# Side-chain choices in a nanobody against a PadR regulator

The target is transcription regulator PadR N-terminal domain-containing protein.

Target sequence: MVQRQLSSDLLRGHVDTMILKLLQSGDKYGYEISKLIYTNSNEQYEIKEATMYSSLKRLEKDGCIISYWGDATQGGRRKYYKITPIGEDTYTQNKNDWEQAKRILERLL

Starting nanobody, numbered sequentially along the chain: QLQLVESGGGLVQAGGSMRLSCAASRNYGIGTMGWHRQAPGKQRELVAKIYVVDTDYADSVKGRFTISRDNTKNTVYLQMNSLKVEDTAVYYCAARDDGEDEWYWGQGTQVTVSS

Computed backbone of the complex, before any changes:
Amino acid sequence: MVQRQLSSDLLRGHVDTMILKLLQSGDKYGYEISKLIYTNSNEQYEIKEATMYSSLKRLEKDGCIISYWGDATQGGRRKYYKITPIGEDTYTQNKNDWEQAKRILERLL
Amino acid sequence: QLQLVESGGGLVQAGGSMRLSCAASRNYGIGTMGWHRQAPGKQRELVAKIYVVDTDYADSVKGRFTISRDNTKNTVYLQMNSLKVEDTAVYYCAARDDGEDEWYWGQGTQVTVSS
């Protein structure tokens, strides 16, 4: 039997919610978000750059986050993301949905 | 914008090891960093890349080469073990801004593997 890494499809459906959760604790830039997902998952989820930025684009399009440029240092700037009130509501709804789904699955799996 | 300076190249015998280093001119806003190489008469090809902890390698170097990144020194490394004559090439450090697709390139460093 070939040992398979945890399916990225299982976790990918929750990336938007993961990002919103992280932004509740303060504005962050993309590389930082990716690093926190890795460390907060006990090093078990290595989110792909493309997956994370696809999520960020979707969240911004939906009004859940906004972006802005931070302080310039050494000739460059960081693009920061900030959760909006719409994003806060979306997070809460998604978290409640996940909690219900978790209880259902624990009874059936 | 973003400048990249390679070091560590040179001549090595087949079967030997070599470590390449590349320092970036800034330590923020950088997404993927990596290494490409160009052998004489061939097109430049990806060797290895790293984003946070996610690494990818060309099939021809898997198990022999290791990419790593030290964000406190804004430096990416390529450890090359079990070198083959076919690894002879100019090795270019590469990086791109976080969320962008266009690579910035270093000047390149020659690696020559003699039989």
């Amino acid at each position: 039997m070939v040992q398979r890494q945890l399916s990225s499809d299982l976790l990918r459906g929750h990336v938007d919610t993961m990002i919103l959760k992280l932004l509740q604790s303060g504005d962050k830039y993309g590389y930082e978000i990716s690093k926190l997902i890795y460390t907060n998952s006990n090093e078990q989820y290595e989110i792909k750059e493309a997956t994370m930025y696809s999520s960020l684009k979707r969240l911004e399009k939906d009004g859940c986050i906004i972006s802005y440029w931070g302080d310039a240092t050494q000739g460059g700037r960081r693009k920061y993301y900030k959760i909006t009130p719409i994003g806060e509501d979306t997070y809460t709804q998604n978290k409640n949905d996940w909690e219900q789904a978790k209880r259902i699955l624990e009874r059936l799996l | 914008q973003l400048q990249l300076v390679e070091s560590g190249g040179g001549l090595v015998q087949a079967g030997g090891s070599m470590r390449l280093s590349c320092a970036a001119s800034r330590n923020y806003g950088i997404g993927t960093m990596g290494w490409h190489r160009q052998a004489p008469g061939k097109q430049r090809e990806l060797v290895a890349k790293i984003y946070v902890v996610d690494t990818d390698y060309a099939d021809s170097v898997k198990g022999r080469f290791t990419i790593s990144r030290d964000n406190t020194k804004n430096t990416v490394y390529l450890q090359m073990n079990s070198l083959k004559v076919e690894d002879t090439a100019v090795y270019y450090c590469a990086a791109r801004d976080d969320g962008e697709d266009e690579w910035y390139w270093g000047q390149g460093t020659q690696v020559t593997v003699s039989s």

All structures and binding effects here are computed, not measured.

## V53R

Binder V53, in CDR2, rests against target Y38 and E46. Does V53R leave binding intact?

Yes, and predicted binding improves, so this candidate becomes the parent, the design on which further mutations are made. Arginine keeps both contacts and adds a hydrogen bond to Y38 and a salt bridge to E46, which probably explain the gain.

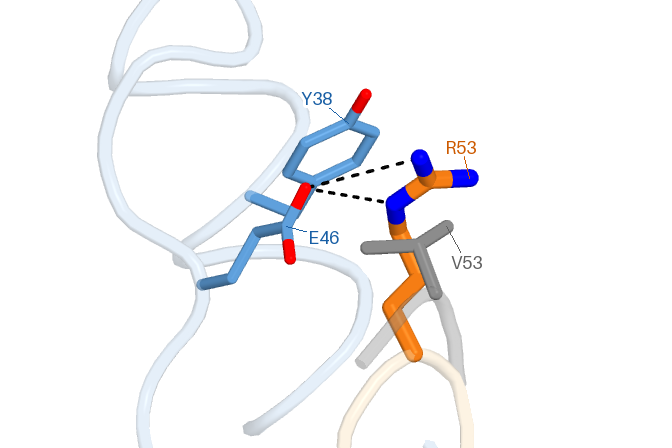
V53R beside target Y38 and E46, with the old side chain gray, the new one orange and target residues blue. Here and below, any dashes link polar atoms that lie close in one sampled model; the text goes by what most predictions agree on, which may be fewer bonds.

## Y51N

Binder Y51 lies against target Y31, E49, M52 and Y53, hydrogen bonding to Y53 and the backbone of G30 and Y31. What is the verdict on Y51N?

It is predicted to be very detrimental, and the parent stays. No reliable bound arrangement emerges. Asparagine is probably too short to replace the ring and its hydroxyl.

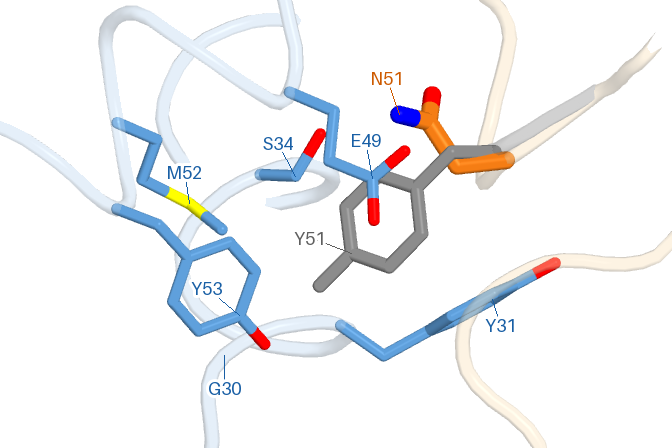
Y51N overlaid on the parent's pose, near target G30, Y31, E49, M52 and Y53.

## D54I

Binder D54 forms a salt bridge with target K48 and a hydrogen bond to the E49 backbone. What would you expect from D54I?

Expect much weaker binding, so the mutation is dropped. The candidate cannot be placed on the target with confidence, plausibly because a hydrocarbon side chain makes neither polar interaction.

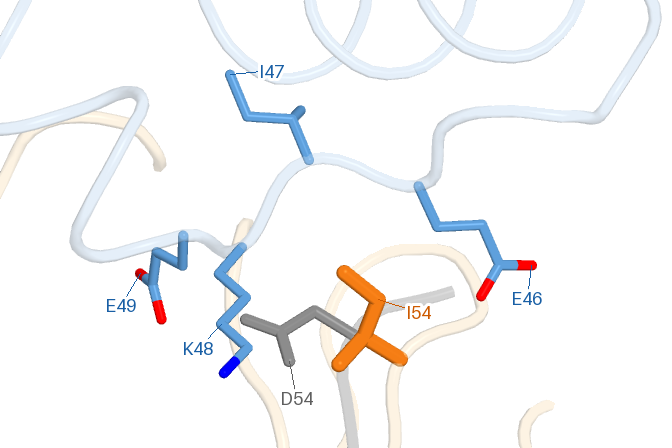
D54I beside target E46, I47, K48 and E49.

## R26N/R96K

Binder R26 has no steady target contact, while binder R96 forms a salt bridge with target E49. Does binding survive R26N/R96K?

Yes, it is predicted to improve, and both mutations are carried forward. N26 hydrogen bonds to the target Q74 backbone, the binder Y28 backbone bonds to target R78, and K96 has no lasting partner. This candidate alone cannot show which mutation helps.

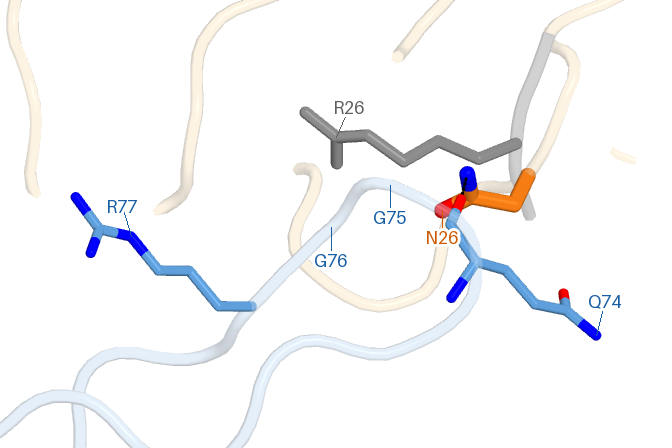
R26N beside target Q74, G75, G76 and R77.

## V52F

Binder V52 touches Y31, S34 and K35 on a target helix. What is the verdict on V52F?

It is modelled as beneficial and joins the parent. Phenylalanine keeps those contacts, reaches target Y38 and makes a backbone hydrogen bond to Y31. The larger ring probably covers the helix more fully.

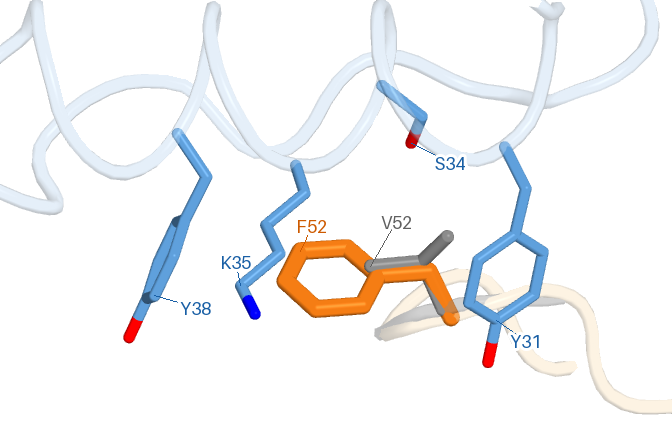
V52F beside target Y31, S34, K35 and Y38.

## N26R

In this parent, binder N26 only grazes target Q74 and G75. What would you expect if N26R restores the arginine?

Expect stronger binding, making this the new parent. R26 lies along target Q74, G75 and G76, where its length may suit the exposed loop. This suggests that R96K, which remains, supplies the benefit of the earlier pair, though the contacts do not explain how.

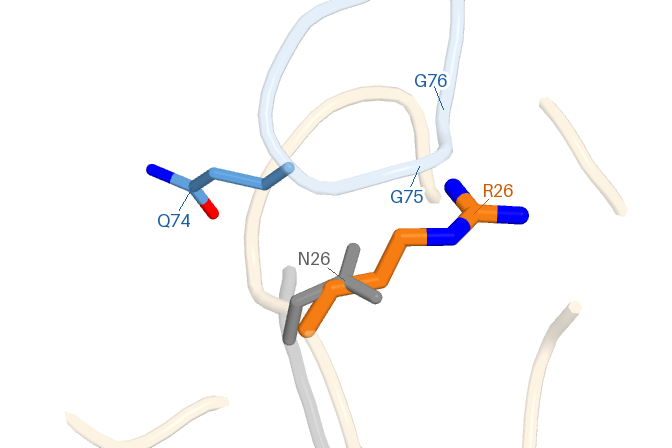
N26R beside target Q74, G75 and G76.

## G31L

Binder G31 makes only glancing contact with target Y31. Does G31L leave binding intact?

No, predicted binding is badly impaired, and glycine stays. The candidate has no dependable bound structure. The site may lack room for a side chain, or CDR1 may need glycine's backbone flexibility.

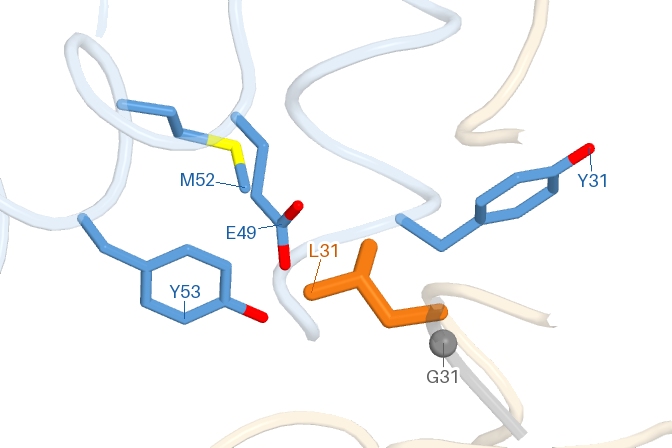
G31L beside target Y31, E49, M52 and Y53.

## F52Y

Binder F52 covers target Y31, S34, K35 and Y38. What is the verdict on F52Y?

It is computed to be detrimental and is not kept. Tyrosine touches the same residues and makes a backbone hydrogen bond to Y31, but CDR1 loses contacts with target T73, Q74 and G75. The hydroxyl may shift the binder, although the local contacts show no clear penalty.

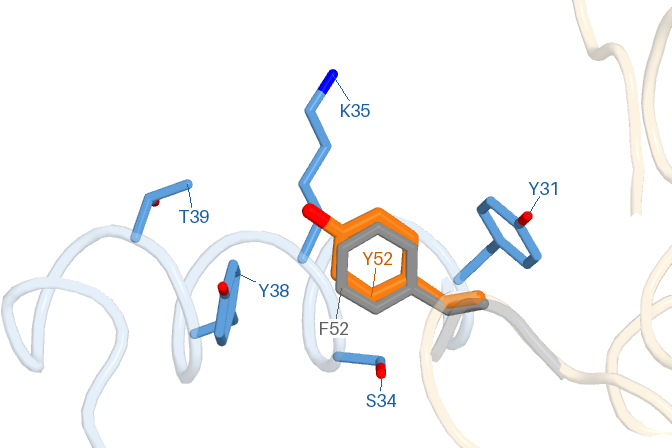
F52Y beside target Y31, S34, K35, Y38 and T39.

## D54N

Binder D54 pairs with target K48 but also sits near the like charge of target E49. What would you expect from neutralizing it with D54N?

Expect far weaker binding, so aspartate remains. Asparagine still touches K48 and hydrogen bonds to the target backbone at I47 and E49. However, K48 loses its salt bridges to both this position and binder D56, suggesting that the attraction outweighs the nearby repulsion.

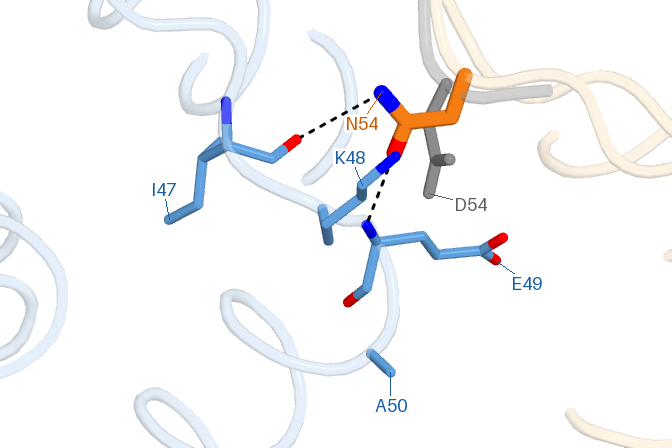
D54N beside target I47, K48, E49 and A50.

## D101E

Binder D101, in CDR3, has no consistent target partner. Does D101E leave binding intact?

Yes, predicted binding is essentially untouched, and the parent is retained. The longer glutamate forms a salt bridge with target K57, while binder N71 loses its hydrogen bond to target Y31. These may cancel, or the new bridge may be worth little.

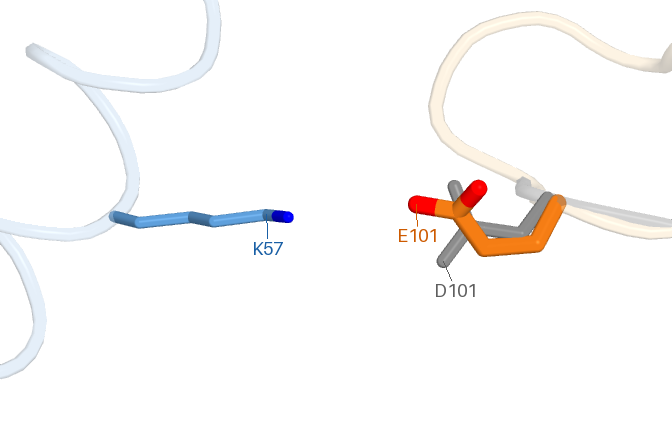
D101E beside target K57.

## Y28H

Binder Y28 nestles against target loop residues T73, Q74, G76, R77 and R78. What is the verdict on Y28H?

It is predicted to be detrimental and is set aside. Histidine contacts only G76, hydrogen bonding to its backbone, and binder E100 loses a salt bridge to target K79. The smaller ring probably spans too little of the loop.

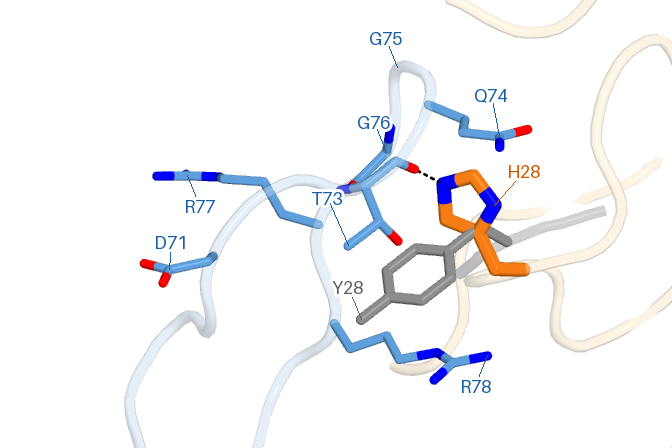
Y28H beside target D71 and T73 through R78.

## F52Y/D54E

Binder F52 sits on the target helix from Y31 to Y38, and D54 engages target K48 and E49. What would you expect from F52Y/D54E?

Expect much weaker binding, so neither is adopted. Y52 keeps the helix contacts and E54 keeps the bond to the E49 backbone, but E54 makes no salt bridge with K48. Since F52Y alone costs less, glutamate probably adds to the loss by holding its charge in a less suitable place.

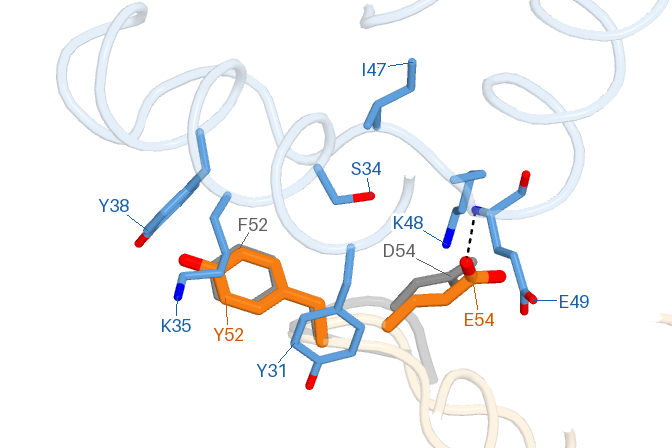
F52Y/D54E beside target Y31, S34, K35, Y38, K48 and E49.

## D54T

Binder D54 links target K48 and the E49 backbone. Does binding withstand D54T?

No, modelled binding falls sharply, and the parent stands. Threonine touches target E46 and K48 but makes neither the salt bridge nor the hydrogen bond. A small polar side chain apparently cannot replace the carboxylate.

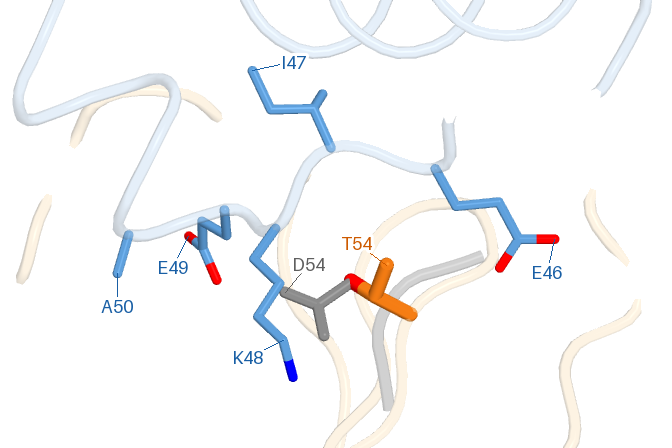
D54T beside target E46 through A50.

## G31Y

Binder G31 just brushes target Y31. What is the verdict on G31Y?

It is computed to be highly detrimental and is discarded. The tyrosine touches target Y29 and Y31 and hydrogen bonds to R78, but binder Y51 loses its bond to the target Y31 backbone, and F52 loses contact with target S34. As with leucine, added bulk probably disturbs the surrounding fit.

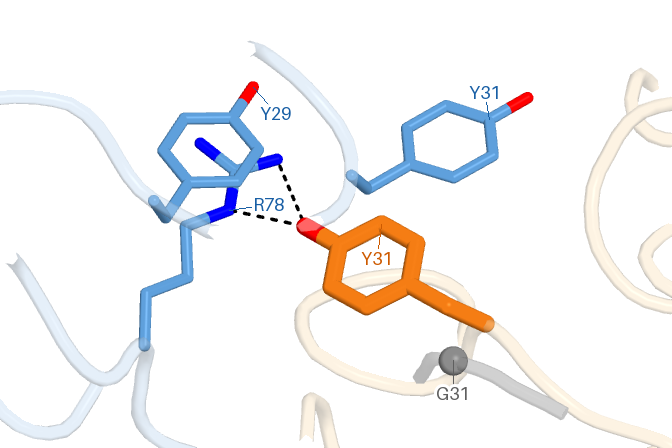
G31Y beside target Y29, Y31 and R78.

## F52T

Binder F52 spans target Y31, S34, K35 and Y38. What would you expect from F52T?

Expect a large loss of binding, so phenylalanine stays. The candidate's placement on the target is uncertain. Threonine is probably too small and polar to cover this helix face.

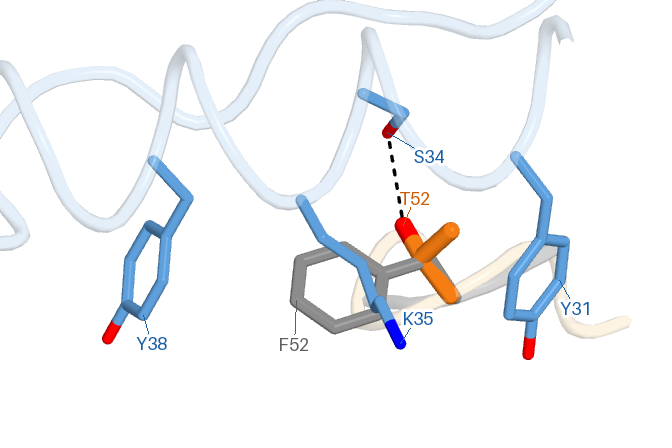
F52T beside target Y31, S34, K35 and Y38.

## Y28D/R53A

Binder Y28 lies on the target loop between T73 and R78, while R53 bonds to target Y38 and E46. Does Y28D/R53A leave binding intact?

No, predicted binding is severely impaired, and the parent is unchanged. D28 contacts only R78, forming a salt bridge, and A53 merely touches E46. Both sites lose interactions, so the blame cannot be apportioned.

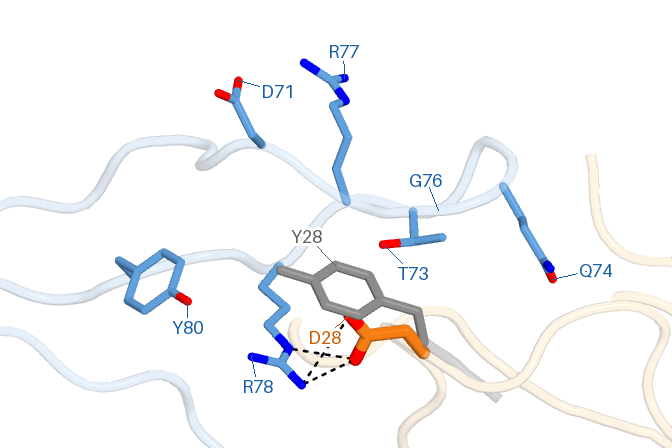
Y28D beside target T73, Q74, G76, R77 and R78.

## Y28I

Binder Y28 presents a flat ring to target T73, Q74 and G76 through R78. What is the verdict on Y28I?

It is modelled as detrimental and goes no further. Isoleucine retains T73, G76 and R78 but misses Q74 and R77, suggesting that a branched hydrophobic group cannot match tyrosine's shape.

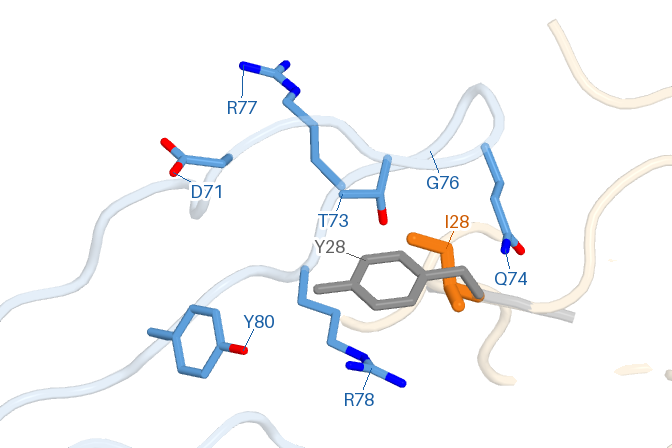
Y28I beside target T73, Q74, G76, R77 and R78.

## Y28F

Binder Y28 reaches across the target loop from T73 to R78. What would you expect if Y28F removes only its hydroxyl?

Expect weaker binding, so tyrosine is kept. Phenylalanine settles on target Q74, G75 and G76, leaving T73, R77 and R78. The hydroxyl may help position the ring, even though it shows no steady hydrogen bond to the target in the parent.

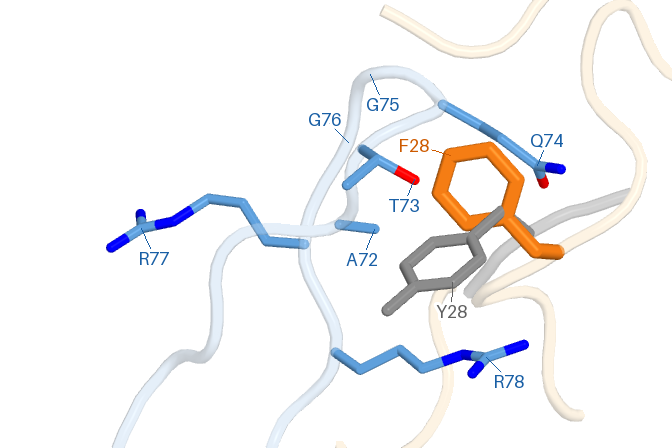
Y28F beside target A72 through R78.

## R26K

Binder R26 runs along target Q74, G75 and G76. Does R26K leave binding intact?

No, computed binding is far weaker, and arginine remains. Lysine only skims G76, and binder D98 loses its packing against target G30. Since the charge is preserved, arginine's flat guanidinium group probably matters, which also fits its advantage over asparagine.

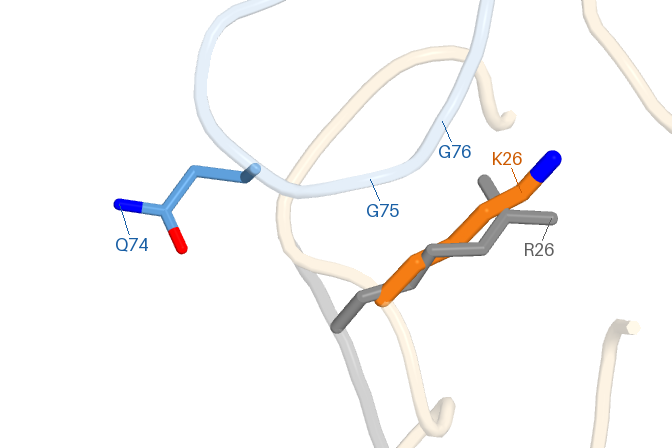
R26K beside target Q74, G75 and G76.

## V52F/R53 and K96 together

The best candidate carries V52F/V53R/R96K and is predicted to bind far better than the start, with a confidently modelled interface.

Its sequence: QLQLVESGGGLVQAGGSMRLSCAASRNYGIGTMGWHRQAPGKQRELVAKIYFRDTDYADSVKGRFTISRDNTKNTVYLQMNSLKVEDTAVYYCAAKDDGEDEWYWGQGTQVTVSS

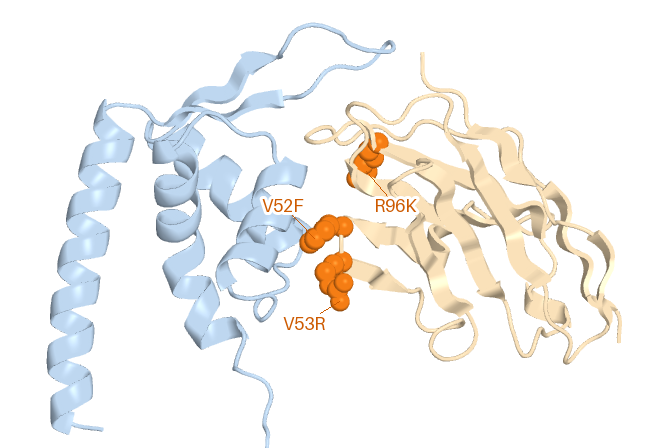
The whole complex, with the target pale blue, the binder pale orange and the V52F/V53R/R96K side chains as orange spheres.

What does this target want from a binder?

The predictions favor a closely fitted CDR2. Binder position 51 suits a tyrosine that both packs and hydrogen bonds, and position 52 suits phenylalanine against the target helix. Arginine at 53 engages target Y38 and E46, while aspartate at 54, supported by binder D56, pairs with target K48.

In CDR1, they favor R26 and Y28 against the target's glycine-rich loop, with glycine at binder position 31. In CDR3, lysine appears preferable at 96, and either acidic residue serves at 101. Binder D98 and E100 also contact the target, but alternatives there are untested.

The predictions argue against adding bulk at binder position 31, shrinking the aromatic side chains, or changing the charge or length of D54. Even close substitutes, such as R26K, Y28F and F52Y, are expected to weaken binding.